# Mutations in an antibody Fv against LexA

The target is the SOS-response repressor and protease LexA, from Gammaproteobacteria.

Target sequence: MKALTTRQQEVFDLIRDHISQTGMPPTRAEIAQRLGFRSPNAAEEHLKALARKGAIEIVSGASRGIRLLTEEEQGLPLIGRVAAGEPLLAQQHN

Starting Fv, with the heavy and light chains each numbered sequentially: VH: QVQLVQSGAEVKKPGASVKVSCKAFGYTFEDDATHWVRQAPGQGLEWVGWIIPDDGYTNYAQKFQGRVTMTRDTSISTAYMELSRLRSDDTAVYYCARGNIDLYSIDIWGQGTMVTVSS VL: DIQMTQSPSSVSASVGDRVTIACRASESINDNLNWYQQRPGKAPQLLIYAASNLESGVPSRFSGSGSGTDFTLTINSLQPEDFATYYCQQHNSNIRTFGGGTKLEIK

Structure prediction before any mutation:
Amino acid sequence: MKALTTRQQEVFDLIRDHISQTGMPPTRAEIAQRLGFRSPNAAEEHLKALARKGAIEIVSGASRGIRLLTEEEQGLPLIGRVAAGEPLLAQQHN
Amino acid sequence: QVQLVQSGAEVKKPGASVKVSCKAFGYTFEDDATHWVRQAPGQGLEWVGWIIPDDGYTNYAQKFQGRVTMTRDTSISTAYMELSRLRSDDTAVYYCARGNIDLYSIDIWGQGTMVTVSS
Amino acid sequence: DIQMTQSPSSVSASVGDRVTIACRASESINDNLNWYQQRPGKAPQLLIYAASNLESGVPSRFSGSGSGTDFTLTINSLQPEDFATYYCQQHNSNIRTFGGGTKLEIK
Repeated sequence: MKALTTRQQEVFDLIRDHISQTGMPPTRAEIAQRLGFRSPNAAEEHLKALARKGAIEIVSGASRGIRLLTEEEQGLPLIGRVAAGEPLLAQQHN
Repeated sequence: QVQLVQSGAEVKKPGASVKVSCKAFGYTFEDDATHWVRQAPGQGLEWVGWIIPDDGYTNYAQKFQGRVTMTRDTSISTAYMELSRLRSDDTAVYYCARGNIDLYSIDIWGQGTMVTVSS
Repeated sequence: DIQMTQSPSSVSASVGDRVTIACRASESINDNLNWYQQRPGKAPQLLIYAASNLESGVPSRFSGSGSGTDFTLTINSLQPEDFATYYCQQHNSNIRTFGGGTKLEIK
């Protein structure tokens, strides 16, 4: 997976920290306000870039519809490489 | 100094292709979008499309779908626009421009590249 | 595609005049509208972003207003250097569109 840009990393860290502090993801407007973007559309563009890189999933229809992807989910192209004897998330599900 | 420097003028025949380059200076090329906008002689501005140099994501105006390809080489901070199957009404000045994602605006423009398509 | 209609297509005015240029979108674009100035033989330059905010270095005689579908650019106390063509541009969608332009001629 390609590394995040400096701005993408700031947006990702904001999302992670907001979830940790409040239990829910920020809105686009909250992201824009916190990071000095001129509009929620600017925040949306950064979110789309994070999603294209596999760092987050955007859930349509919700203003807080952002989910951080786990390391295993970020490696989706590797799903078919489950090693024998090493169960994946399905057996060790939290 | 933030600037965009474009390749020189091109003269092409109908049916050919043209590839215009746009080299970025003074900013992190990957952090922003690169837009392409053209202007036919005596006419208004027409948006062609944009590329996000970081991951190569593109969007093209419907009019250019299937004829335009935008690419980049991040190692030399350069964006490219290729337009194929040229026609005389593709004659225009082609600008590249920085789309500042945080500011959601096109703020820095290249000097323009004249592309002339004539038989 | 969001259509952008500018009016008038050209205007002649004198130094000191107030000039108003209109831009209409075919659907609501909220405040996602920029204004650009293009002097003859030059690349365009950003004047106004988000419908009403002046870009750094732009003289205060320029102002923008509007939201939704109807927008205006106003030049108070017109100066000789304001001879240019003005374009509105929407960024409400990934596909940007420009208005047809308004050519301002100074008498």

All structures and binding effects described here are computed predictions, not measurements.

## Heavy CDR-H3 and its neighboring loops

Does heavy Leu103→Lys loosen the binder's hold on LexA? Yes, the predicted hold is far weaker. In the starting design, this CDR-H3 leucine rests against target Arg38, whereas the mutant has no reliable placement on the target. Lysine probably brings an unwelcome positive charge next to the arginine. The starting design remains the incumbent, the best design so far.

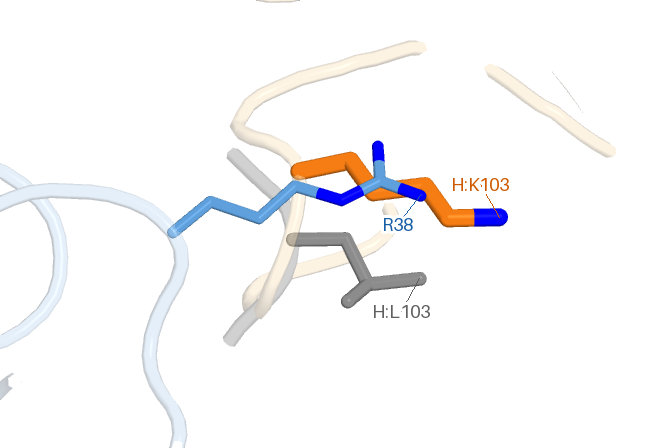
Heavy Leu103→Lys is overlaid on the earlier pose beside target Arg38, with the old side chain gray, the new one orange and the target blue. Dashes in these pictures mark polar contacts in a single prediction; the discussion ignores those that don't recur across predictions.

Is light Asn92→His likely to hurt the interaction? No, it should stay about the same. Either residue at this CDR-L3 position only grazes target Asn41. Elsewhere, heavy Trp50 settles against target Glu45 without evident benefit, and the incumbent stays.

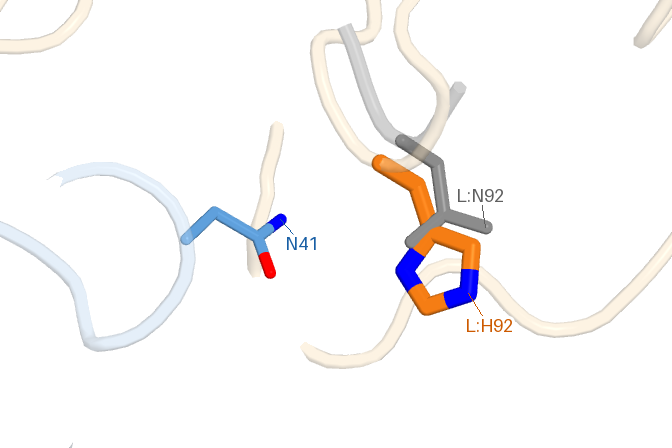
Light Asn92→His is shown with target Asn41.

True or false: with heavy Asp54→Phe/Tyr57→Phe/Tyr104→Asn, the Fv no longer binds as well as the incumbent? True, it is predicted to bind far less well. In the incumbent's CDR-H2, heavy Asp54 touches target Thr5, hydrogen-bonds to Gln8, makes a backbone hydrogen bond with Lys2 and forms a salt bridge with Lys53. Heavy Tyr57 lies against target Arg52, while heavy Tyr104 in CDR-H3 covers target Asn41, Ala42 and Glu45. The mutant has no dependable pose, and the blame cannot be divided among its mutations.

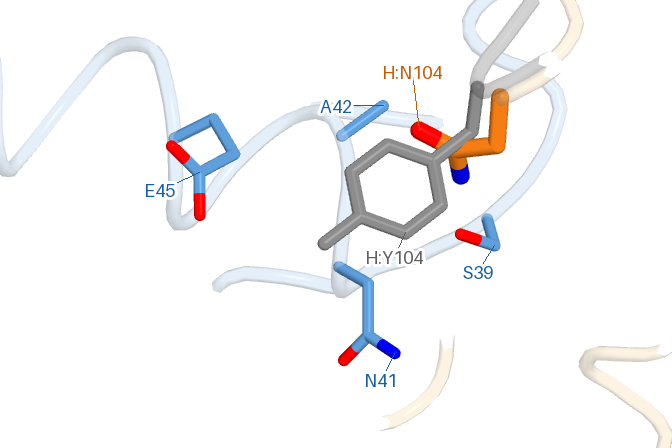
Heavy Tyr104→Asn is overlaid on the earlier pose near target Ser39, Asn41, Ala42 and Glu45.

How does the light Asn94→Tyr mutant bind compared with the incumbent? Its computed binding is about equal, so it is not kept. The CDR-L3 asparagine hardly reaches target Glu45 and Lys48, while tyrosine lies against both and hydrogen-bonds to the lysine. Light Asn32 also shifts its hydrogen bond from target Asn41 to Ser39. Extra contact evidently need not improve a design.

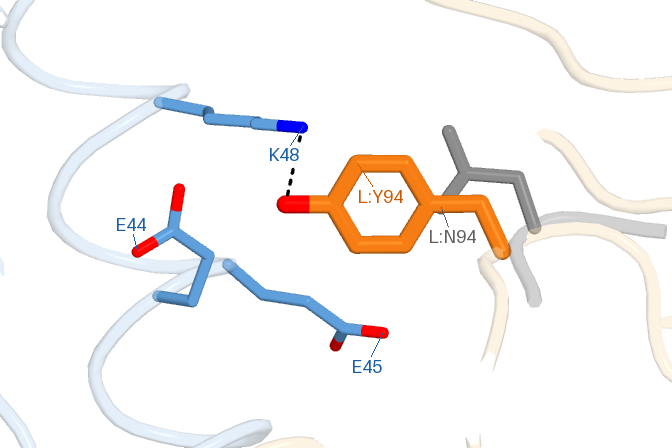
Light Asn94→Tyr is shown with target Glu44, Glu45 and Lys48.

Does heavy Ser105→Glu reduce the hold on the target? No, the modelled hold becomes firmer. Serine at this CDR-H3 position only brushes target Arg38, but the longer, negatively charged glutamate forms a salt bridge with it. Heavy Trp50 also meets target Glu45, though that contact accompanies no gain in the light His92 mutant, making the salt bridge the likelier cause. This mutant becomes the incumbent.

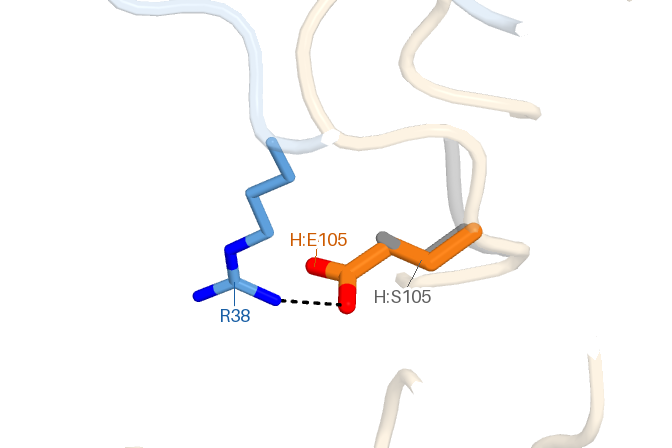
Heavy Ser105→Glu is shown with target Arg38.

## Around target Lys53, Arg52 and Arg7

Would heavy Asp31→Gln/heavy Asp54→Gln/light Asn32→Leu hurt the interaction? Yes, the predicted harm is large, and no convincing pose remains. Heavy Asp31 in CDR-H1 only skims target Thr5. The other mutations remove the charge that pairs with target Lys53 and the CDR-L1 amide that hydrogen-bonds to target Asn41. Those look like the costlier changes, although this mutant cannot separate them.

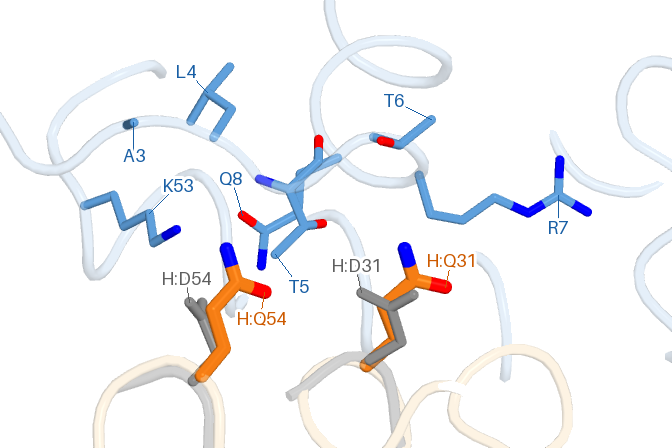
Heavy Asp31→Gln/Asp54→Gln is overlaid on the earlier pose near target Thr5, Arg7, Gln8 and Lys53.

True or false: heavy Tyr57→Asn/light Ala51→Asp/light Asn92→Gly leaves the Fv binding less well than the incumbent? True, binding is expected to weaken. In the incumbent, light Ala51 in CDR-L2 has no steady target contact, and light Asn92 scarcely meets target Asn41. Losing the heavy Tyr57 ring against target Arg52 is therefore a plausible cause, but the mutant's pose is uncertain and the other mutations may contribute.

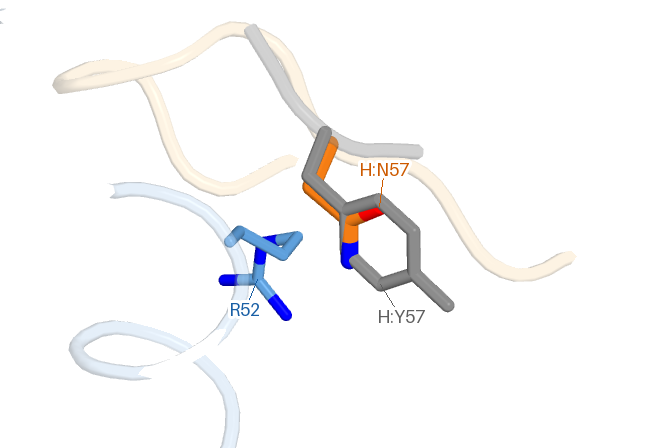
Heavy Tyr57→Asn is shown with target Arg52.

How does heavy Asp54→His alone compare with the incumbent? It is predicted to bind far more weakly, with no trustworthy pose. Aspartate fits against target Thr5, hydrogen-bonds to Gln8 and pairs with Lys53. Histidine is bulkier and lacks the negative charge, as do the phenylalanine and glutamine tried here earlier, so the site appears to prefer a small acid.

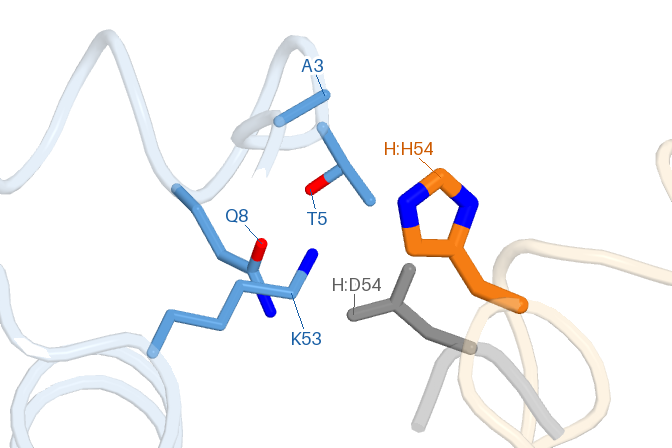
Heavy Asp54→His is shown with target Ala3, Thr5, Gln8 and Lys53.

Does heavy Asp102→Glu weaken the grip on LexA? Yes, the computed grip is greatly reduced. This CDR-H3 aspartate forms a salt bridge with target Arg7, sits against Phe37, hydrogen-bonds to His46 and bonds backbone to backbone with Arg38. Glutamate keeps the charge, yet the mutant cannot be placed reliably. Its extra methylene probably pushes the carboxylate out of a closely fitted position.

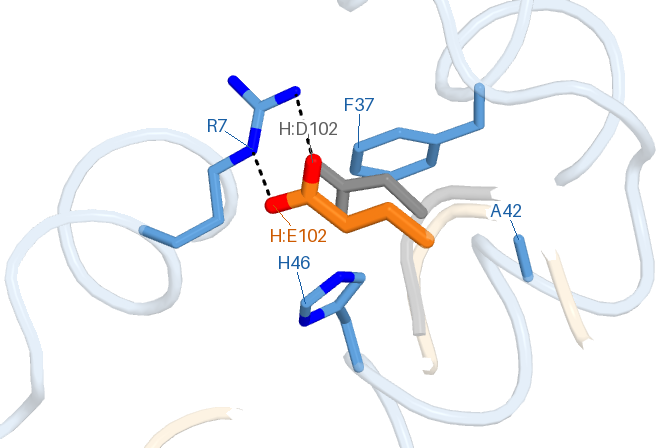
Heavy Asp102→Glu is shown with target Arg7, Phe37, Ala42 and His46.

Is heavy Tyr57→Gly likely to harm the interaction? Yes, it is predicted to do so severely, leaving the pose unresolved. Tyrosine offers target Arg52 a broad aromatic surface, a common partner for arginine. Glycine removes that surface and may also loosen CDR-H2, which could explain why the loss exceeds that of the mutant carrying asparagine here.

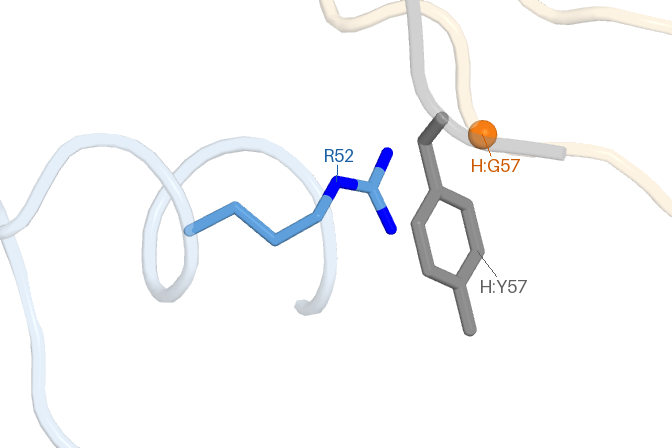
Heavy Tyr57→Gly is shown with target Arg52.

True or false: with heavy Asp102→Thr, binding falls short of the incumbent's? True, predicted binding falls far short, and no clear pose emerges. Neutral, branched threonine cannot replace the salt bridge to target Arg7 and may fit poorly beside Phe37 and His46. Together with the glutamate mutant, this suggests that both charge and shape matter.

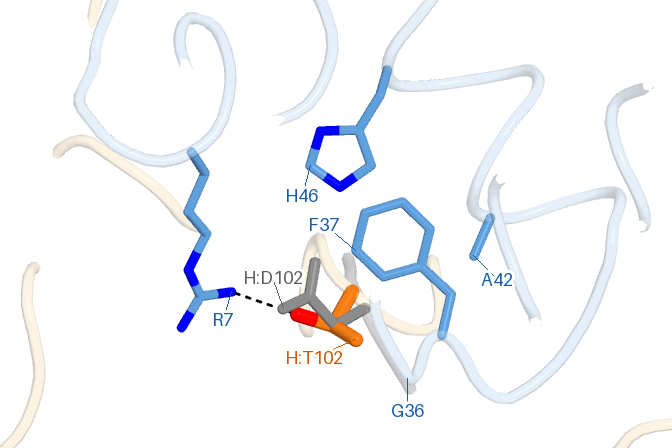
Heavy Asp102→Thr is shown with target Arg7, Phe37 and His46.

## The light-chain edge

How does the light Asn94→Ser mutant bind relative to the incumbent? It is predicted to bind more tightly. Where asparagine only grazes target Glu45 and Lys48, serine hydrogen-bonds to the glutamate. Light Asn32 also gains a hydrogen bond to target Ser39, and light Asn92 a backbone hydrogen bond with target Asn41. A compact hydroxyl side chain may let the loop settle in a way that bulky tyrosine does not. The mutation joins heavy Glu105 in the incumbent.

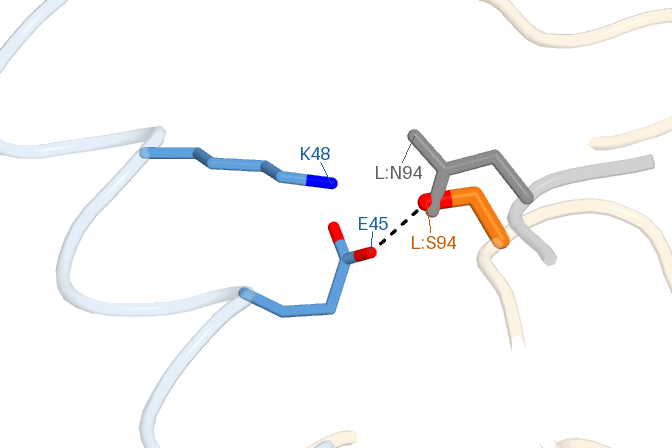
Light Asn94→Ser is shown with target Glu45 and Lys48.

Does light Asn53→Thr lessen the hold on the target? Yes, the modelled hold is reduced, so asparagine stays. Neither residue at this CDR-L2 position makes steady contact with LexA. The hydrogen bond from light Asn32 to target Ser39 disappears, but the contacts do not clearly explain the result.

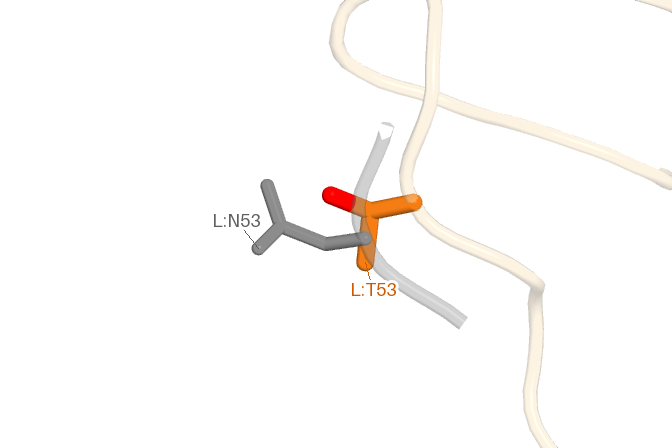
Light Asn53→Thr is shown with no target residue near enough to draw.

## The heavy chain along target Arg38 to His46

Would heavy Trp50→Leu/Ile101→Leu/Tyr104→Phe hurt the interaction? Yes, it is expected to hurt badly. Leucine at heavy position 50 in CDR-H2 loses tryptophan's contact with target Glu45. In CDR-H3, Ile101 rests on target His46, whereas leucine only brushes it and Ala42. Heavy Phe104 still covers target Asn41, Ala42 and Glu45, but lacks the hydroxyl that bonds to Glu45. Hydrogen bonds elsewhere to target Gln8, Ser39 and Asn41 vanish too. Poorer contact around target Glu45 may matter, though no mutation is isolated, and the incumbent stands.

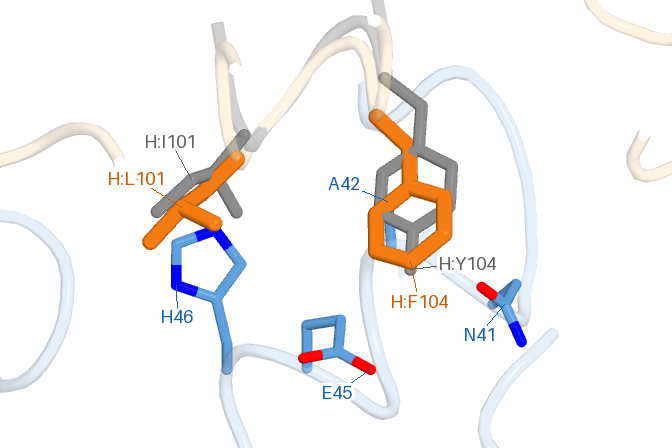
Heavy Ile101→Leu/Tyr104→Phe is shown with target Asn41, Ala42, Glu45 and His46.

True or false: with heavy Asp31→Ser/Ile101→Leu/Leu103→Tyr, the Fv binds less well than the incumbent? False, it is predicted to bind better, and all three mutations are kept. Heavy Ser31 skims target Thr5 as aspartate does, and heavy Leu101 trades firm contact with target His46 for glancing contact with Ala42, Glu45 and His46. Heavy Tyr103 lies against target Arg38, where a ring may suit arginine better than leucine does, although the credit cannot be assigned to it alone. Light Asn32 loses its bond to target Ser39, so that bond seems dispensable.

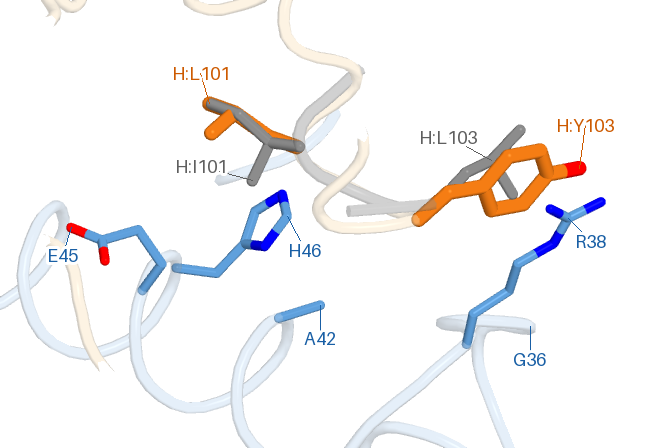
Heavy Ile101→Leu/Leu103→Tyr is shown with target Arg38, Ala42, Glu45 and His46.

## The whole interface

The best design overall carries heavy Asp31→Ser/Ile101→Leu/Leu103→Tyr/Ser105→Glu and light Asn94→Ser. Its predicted binding is far better than the starting design's, and its interface is modelled with moderate confidence.

Its sequence is: VH: QVQLVQSGAEVKKPGASVKVSCKAFGYTFESDATHWVRQAPGQGLEWVGWIIPDDGYTNYAQKFQGRVTMTRDTSISTAYMELSRLRSDDTAVYYCARGNLDYYEIDIWGQGTMVTVSS VL: DIQMTQSPSSVSASVGDRVTIACRASESINDNLNWYQQRPGKAPQLLIYAASNLESGVPSRFSGSGSGTDFTLTINSLQPEDFATYYCQQHNSSIRTFGGGTKLEIK

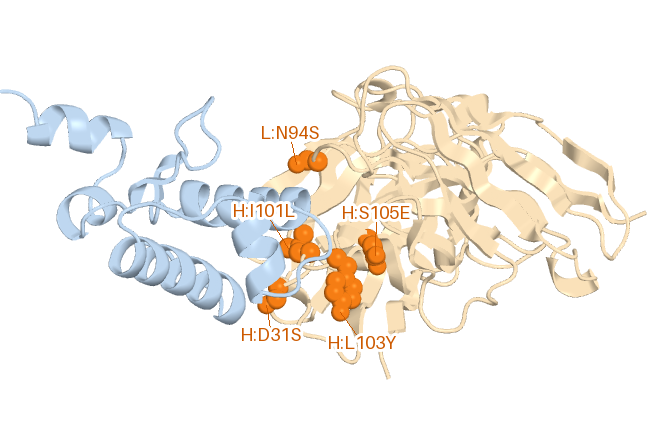
The whole complex shows LexA in pale blue and the Fv in pale orange, with side chains that differ from the start as orange spheres.

The predictions favor acids and aromatic rings facing LexA's basic residues. Aspartate is preferred at heavy 54, beside target Gln8 and Lys53, and at heavy 102, beside target Arg7 and His46. Target Arg52 is met by heavy Asp55 and the ring of heavy Tyr57. Target Arg38 has similar partners in heavy Glu105 and Tyr103 and light Glu55 and Tyr49, though heavy Asp55 and those light residues are never varied.

Around target Asn41 and Glu45, the favored design keeps the rings of heavy Trp50 and Tyr104, a small hydrogen-bond donor at light 94, and backbone hydrogen bonds involving light His91 and Asn92.

The predictions argue against a positive charge at heavy 103, stripping the ring from heavy 57, and replacing the aspartate at heavy 54 or 102, where even Asp102→Glu fares poorly. They also counsel care at light Asn53, which matters despite having no steady contact with the target.